Substitutions in a minibinder against a PadR family transcriptional regulator

The target was a PadR family transcriptional regulator from Bacillota, or possibly one domain of it, with this sequence: MARDQFQTLTEPMYFTLLALGEVRNGAEITSWVEEITKGRIKLAPGTLYALLAQFLENDLIKRVEVEKKGKHYVITEEGRDLLDEEVRRLRLLLSNYDKYFTN

The 82-residue minibinder started as: QIVVRVIARGGTYRVIIRDPNGNVILDIIVRLPGADLPDRENLDPREGLRAIDRLLAAALRQGRDDAIDALFEAWKIVARFV

The predicted pose of the binder on its target:
Amino acid sequence: MARDQFQTLTEPMYFTLLALGEVRNGAEITSWVEEITKGRIKLAPGTLYALLAQFLENDLIKRVEVEKKGKHYVITEEGRDLLDEEVRRLRLLLSNYDKYFTN
Amino acid sequence: QIVVRVIARGGTYRVIIRDPNGNVILDIIVRLPGADLPDRENLDPREGLRAIDRLLAAALRQGRDDAIDALFEAWKIVARFV
């Protein structure tokens, strides 16, 4: 089922969607994610385009044509909702750690 | 097992994917001027995927959407066998 694949987001998924809060092409996504993660996440081209295809198929992002600059992408409202749900999940995890982990 | 071949001629790259019987599954040609990537023969799926990733990286840097689309189709086929 389509939504089962997005119940939690991998870090590549998370940061790619985050990058697409602004209109970006594939090279810009790769550069932005590498910069913000301080080199920890380097998206291989095939992996990036598999993620973009998956996000397009599920209406989480949309293609934007930028004249003479090629294919660009941006997050949709549905993609923003999914990202917001993941952020709520992560905040709950942190809250539970803070509350129950006494080591 | 599938076999991947990359034929480099100047800035032109042909990617051929064959099944275990030698039948052509995919045969594409892309132009990536100045990429300077070598010929690769008899690549297994993992080697083939890495070779296609290098071509994709070049296509991405050059903003060549047609090459990106074609190379990604090749990537998807090979990835099924890794």

All structures here were predicted, and every statement about binding rests on scoring their interfaces rather than on measurement.

The first variant carried L49F in the binder's first helix and was far inferior to the starting design by the score. The leucine had made no persistent contact with the target, yet with phenylalanine the binder could no longer be placed reliably. The contacts did not explain this, and the starting design was retained.

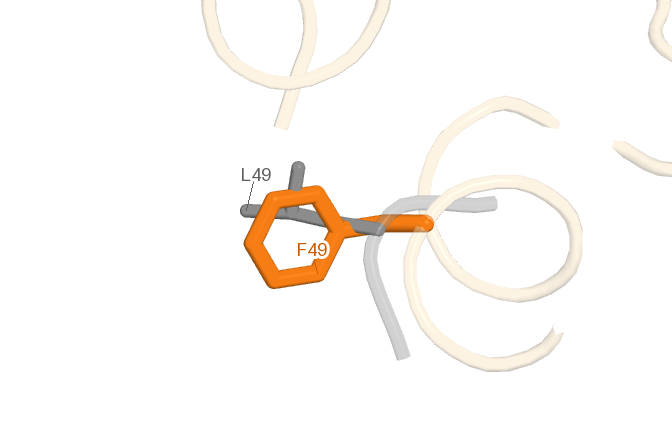
L49F is shown with the old side chain in gray and the new in orange, with no target residue (blue in close-ups) near enough to be drawn. These views use one predicted model apiece and draw its polar contacts as dashes; the discussion ignores those that don't recur across predictions.

A57G+W75V, one substitution in each binder helix, was predicted to be very harmful to the starting design. Binder A57 had grazed target P45, while W75 had rested against target G46 and A50. Both side chains shrank, and glycine can also loosen a helix, but no dependable complex emerged to show which change mattered.

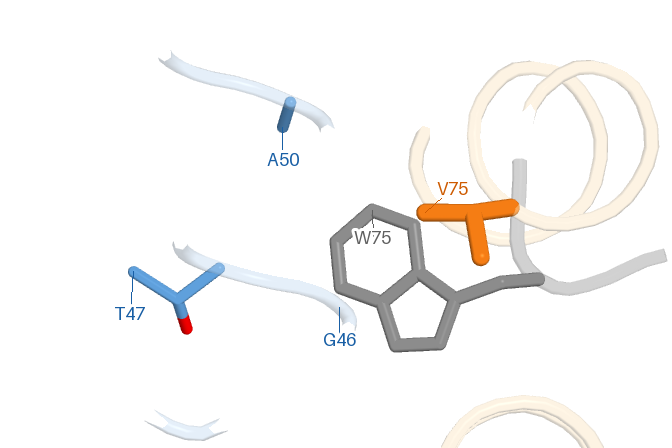
W75V is shown with target G46, T47 and A50.

With L49F+L60M, predicted affinity rose sharply over the start, making this the best design so far. Binder F49 still had no regular partner. At position 60, leucine had packed against target G26, A27 and Y49, whereas methionine kept G26 and Y49 and exchanged A27 for P45. Since L49F alone had done badly, the methionine appeared responsible for the recovery, perhaps because its flexible, unbranched chain fitted better between these target helices. It was not tested without F49, and both substitutions were carried forward.

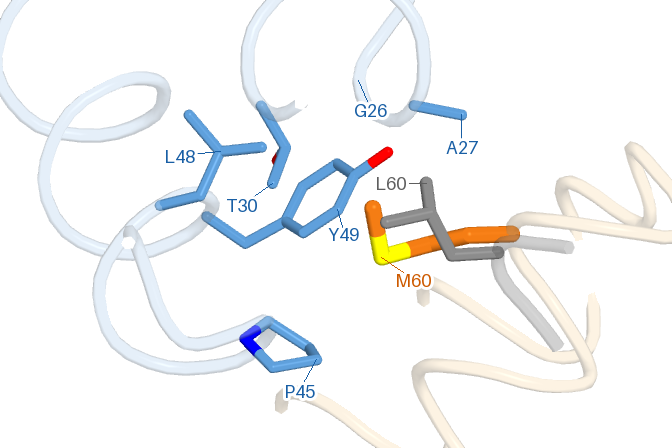
L60M is shown among target G26, A27, T30, P45, L48 and Y49.

F72I, in the binder's second helix, greatly underperformed that double substitution in silico. Phenylalanine had lain across target Y49, A50 and A53, while isoleucine reached only Y49. The shorter, branched side chain apparently could not cover a turn of the target helix as the flat ring had.

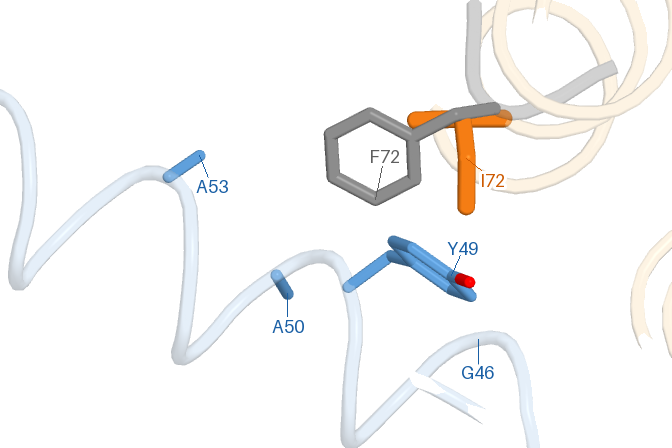
F72I is shown beside target G46, Y49, A50 and A53.

The calculation strongly disfavored D53Q+I68K. Binder D53 had touched target P45 and formed a hydrogen bond to the backbone of G46, and binder I68 had packed against target Y49. The variant removed a negative charge from the first site and put a positive one into a hydrophobic contact at the second. Either could have been costly, and its binding mode was too uncertain to tell.

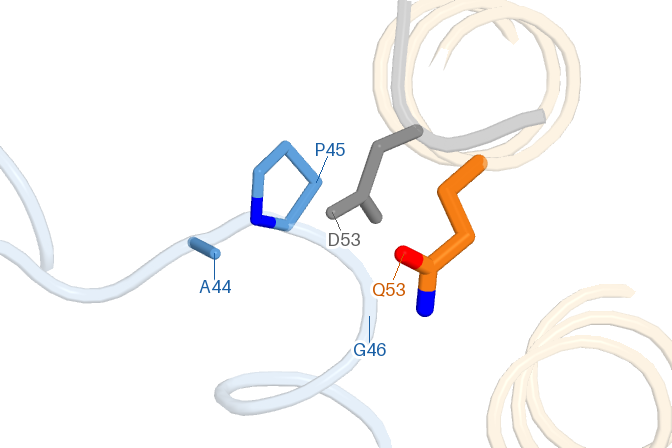
D53Q is shown near target A44, P45 and G46, with the variant superimposed on the earlier design's pose.

A57M+I68L was inferior by the score to the best design so far. Methionine packed against target P45, which alanine had only brushed, and leucine preserved the contact with target Y49. Binder D65 also lost its close approach to the similarly charged target E65. These changes looked benign, so the contacts offered no clear reason for the decline.

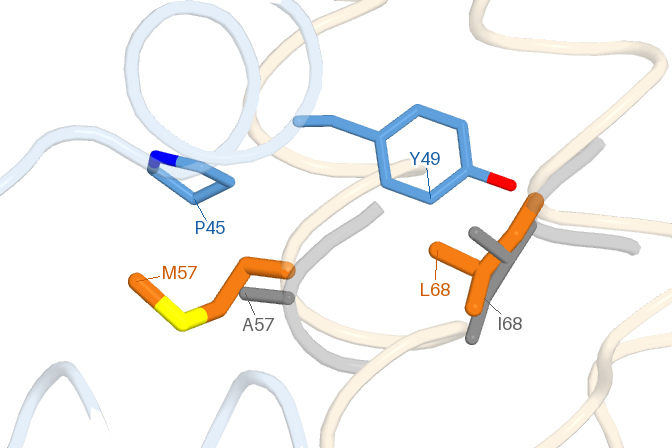
A57M+I68L is shown with target P45 and Y49.

Predicted affinity fell steeply with L56F+F72W. Binder L56 had sat against target P45, and F72 against target Y49, A50 and A53. With both enlarged, the model found no convincing arrangement of the two proteins. Crowding against the target helix was plausible, though it could not be assigned to either ring.

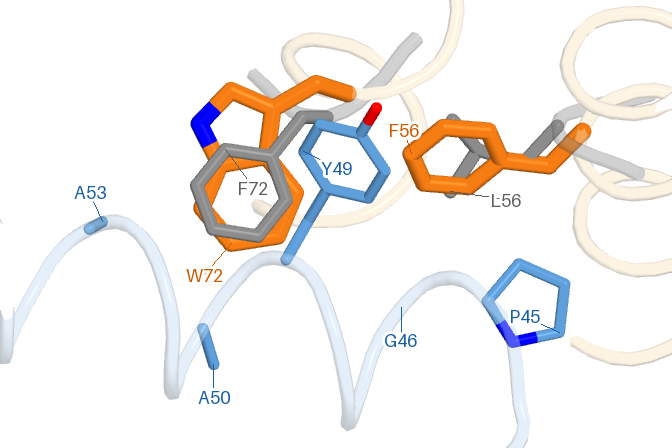
L56F+F72W is shown alongside target P45, G46, Y49, A50 and A53.

The single binder substitution L56Y was predicted to be very harmful. It replaced the leucine on target P45 with a larger ring bearing a hydroxyl, and the binder's placement became uncertain. Aromatic rings often stack well on proline, but this site may have lacked the room.

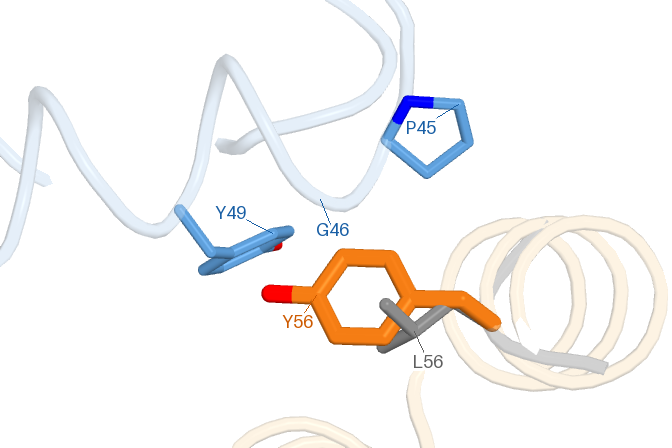
L56Y is overlaid on the earlier design's pose, with target P45, G46 and Y49.

L56K, at the same binder position, also fell far below the best design so far by the score. No reliable complex replaced the one in which leucine met target P45. Lysine would presumably have had to shed water from its charged tip to occupy that nonpolar spot, a cost that leucine avoided.

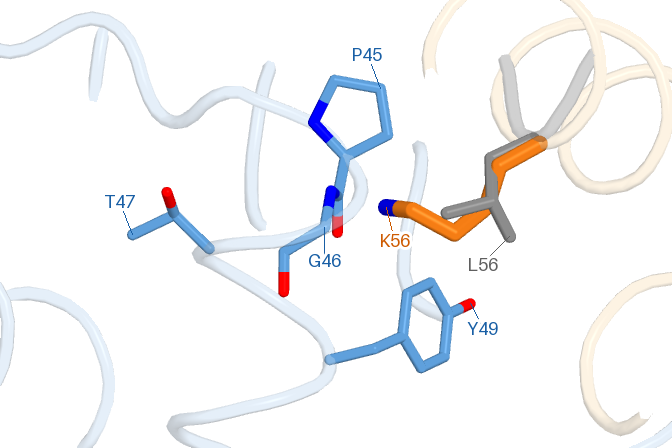
L56K is overlaid on the earlier design's pose, with target P45, G46, T47 and Y49.

W75Q underperformed by a wide margin in silico. The binder's tryptophan had covered target G46, T47 and A50, whereas glutamine made only glancing contact with G46. Small residues like these leave a shallow surface on a helix, and a flexible polar side chain was probably a poor way to cover it.

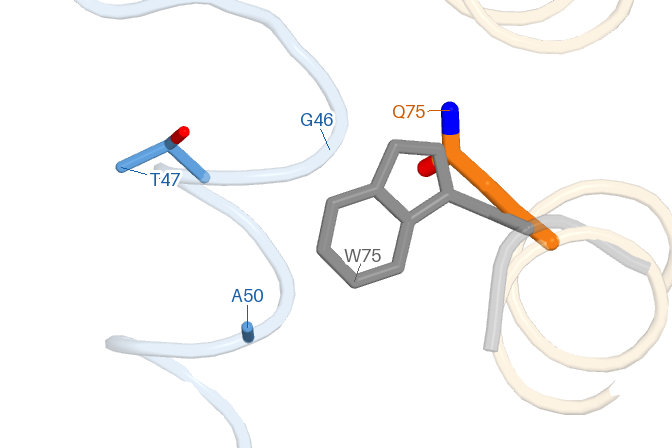
W75Q is shown next to target G46, T47 and A50.

A57V was heavily disfavored by the calculation. Valine made fuller contact with target P45 than alanine had, and binder M60 gained target A27, but binder D53 lost its packing on P45. The like-charge pairing of binder D65 with target E65 also disappeared. Added bulk at position 57 may have shifted the helix unfavorably, which would also fit the earlier variant containing A57M. The design with L49F+L60M remained the best so far.

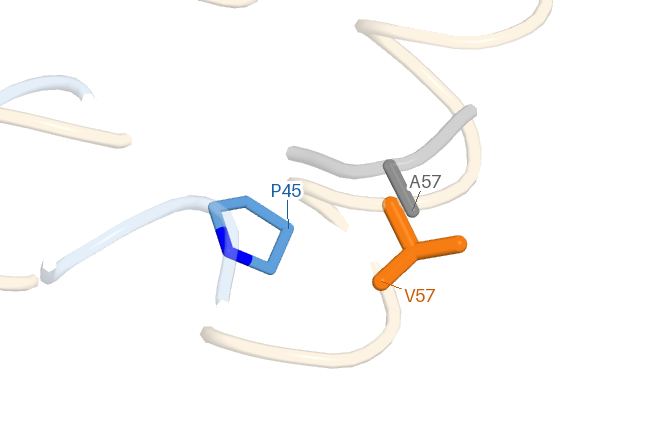
A57V is shown against target P45.

W75V was predicted to be helpful, and it joined L49F+L60M in the best design so far. Valine gave up the tryptophan's contacts with target G46 and T47, kept A50 and gained Y49. Around it the interface rearranged: binder F49 and D53 now packed on target G46, and binder L56 reached target Y49. Binder D53 left target P45, while binder D65 lost both its proximity to target E65 and its hydrogen bond to the backbone of target K71.

A compact hydrophobic side chain may have let the first helix settle onto target G46 while supplying packing that glutamine could not. The same substitution had fared badly alongside A57G in the starting design, so the difference could have come from that glycine, the absence of L49F+L60M, or both.

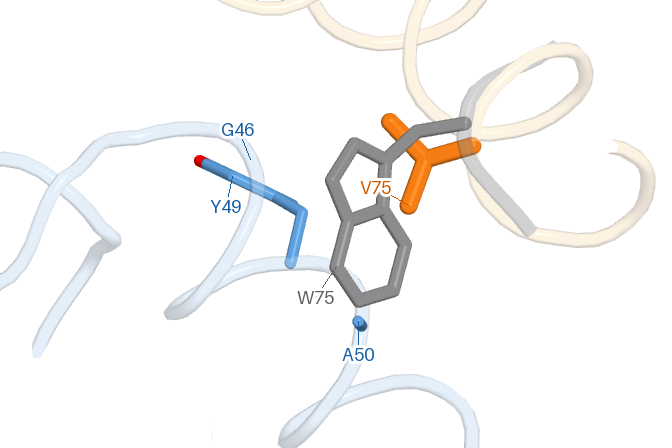
W75V is shown with target G46, Y49 and A50, with the old binder superimposed on the new pose.

Against this new background, F49Y+D53N sent predicted affinity far down. Both original binder residues had packed on target G46, with D53 also hydrogen bonded to its backbone, and the variant had no well-defined docking position. G46 lies near the start of a helix, where exposed backbone amides suit a negative charge, so neutral asparagine may have been a poorer partner. The added hydroxyl at binder position 49 could equally have contributed.

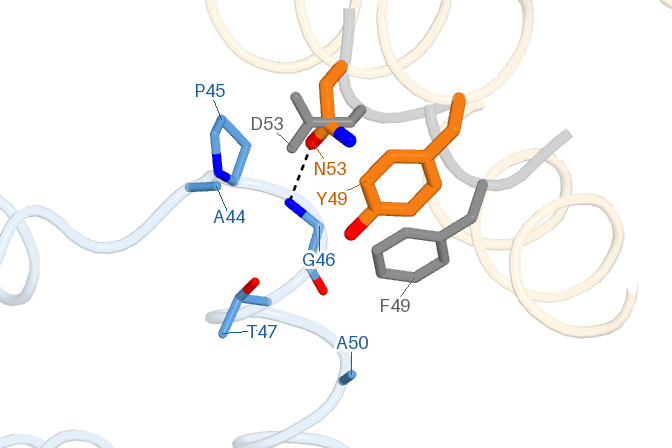
F49Y+D53N is shown among target A44, P45, G46, T47 and A50.

D53N+L56E was markedly inferior by the score. It neutralized the aspartate at target G46 and introduced a carboxylate where binder L56 had touched target P45 and Y49. The complex could not be modelled with confidence. Moving the charge from a backbone site to a hydrophobic one was a likely cause, although the substitutions were not separated.

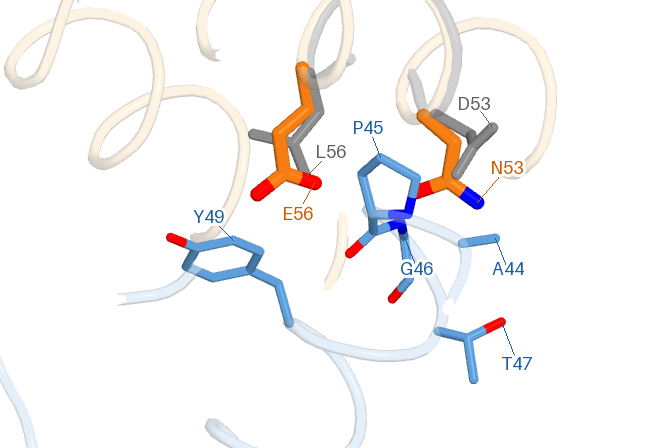
D53N+L56E is overlaid on the earlier design's pose, with target A44, P45, G46, T47 and Y49.

For F72L, the calculation predicted a large loss of affinity. In the best design so far, binder F72 spanned target Y49, L52, A53 and L56, and leucine gave no trustworthy complex. Together with F72I, this suggested that hydrophobicity alone was insufficient and that the ring's breadth and reach mattered.

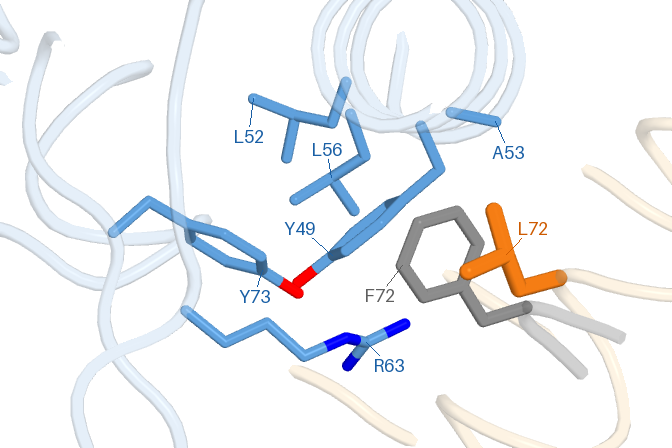
F72L is shown with target Y49, L52, A53, L56, R63 and Y73.

D69A, in the binder's second helix, was strongly disfavored in the calculation. Aspartate had lain against target K71 and formed a salt bridge with it. Alanine could offer no charge in return, which may explain why the binder no longer had a clear position on the target.

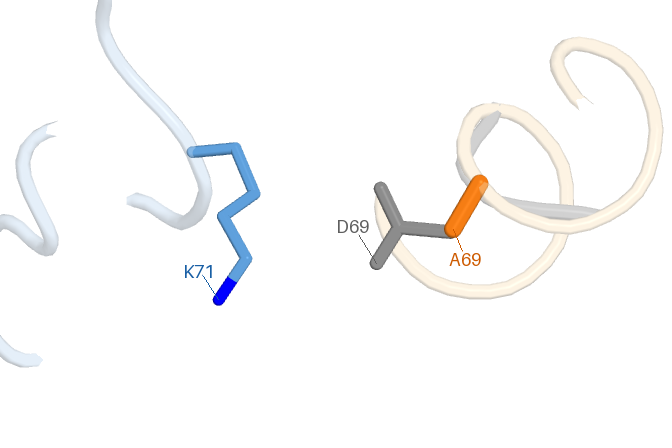
D69A is shown beside target K71.

D69T likewise underperformed badly in silico and left the binding mode unresolved. Threonine can form hydrogen bonds, but it could not reproduce the salt bridge to target K71. Both replacements thus pointed to a need for negative charge at this position.

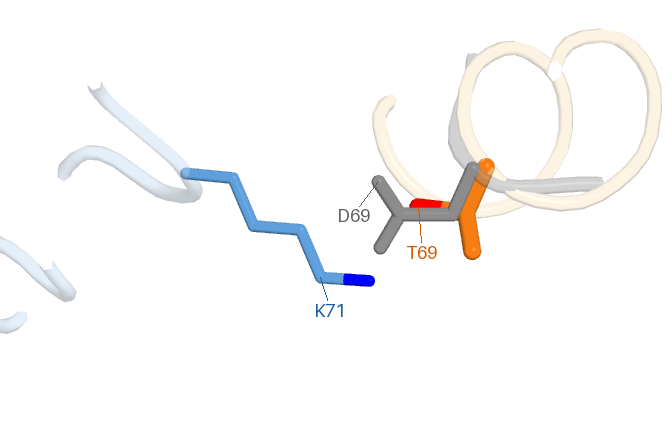
D69T is shown beside target K71.

D53M was predicted to do considerable harm. Methionine could not replace the aspartate's hydrogen bond to the target G46 backbone, and no credible complex was obtained. Because position 53 changed alone here, this was more direct evidence for the aspartate's importance than the paired variants containing glutamine or asparagine had provided.

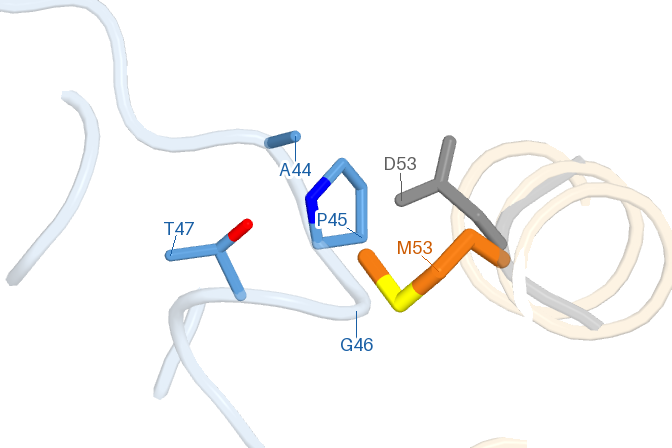
D53M is overlaid on the earlier design's pose, with target A44, P45, G46 and T47.

With F49D+L56I, predicted affinity dropped far below that of the best design so far. Binder F49 had covered target G46, and binder L56 had packed on target P45 and Y49. An aspartate might have repelled nearby binder D53, and isoleucine's branching might have spoiled the fit, but the variant's placement was too doubtful to distinguish these possibilities.

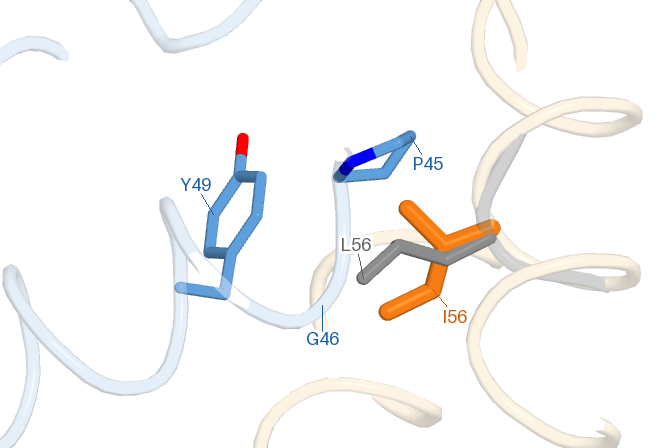
L56I is overlaid on the earlier design's pose, with target P45, G46 and Y49.

The best design overall carried L49F+L60M+W75V, had a confidently predicted interface and was far superior to the start by the score. Its sequence was: QIVVRVIARGGTYRVIIRDPNGNVILDIIVRLPGADLPDRENLDPREGFRAIDRLLAAAMRQGRDDAIDALFEAVKIVARFV

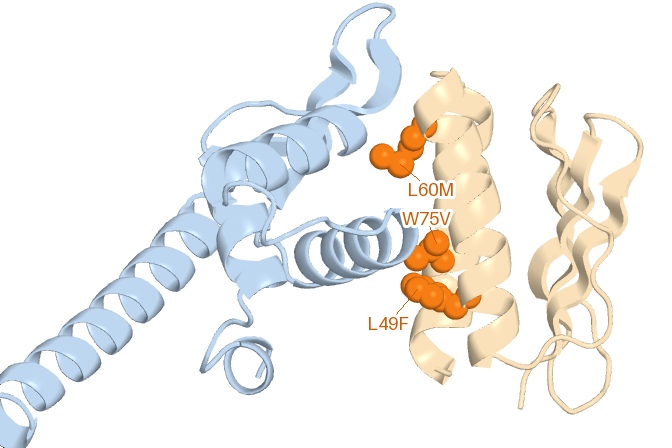
The whole final complex is shown with the target in pale blue, the binder in pale orange and the side chains changed by L49F+L60M+W75V as orange spheres.

The predictions favored a binder that laid closely fitted hydrophobic side chains along the target helix from P45 to L56. Target Y49 was the center of this surface, contacted by binder L56, M60, I68, F72 and V75. The preferred combination had leucine at 56, flexible methionine at 60, a phenyl ring at 72 and compact valine at 75, with alanine left at 57. Isoleucine stayed at 68, though it was never varied alone. Binder F49 covered target G46 in the final design, but was disfavored as a lone change to the start.

Two binder aspartates supplied the polar anchors, D53 at the backbone of target G46 and D69 at the side chain of target K71. The calculations argued against neutralizing either, putting a charge or an aromatic ring at binder position 56, enlarging 57, making 72 aliphatic or placing glutamine at 75. They also favored judging each substitution in context, since both F49 and V75 appeared in poorly scoring variants before they became part of the best design.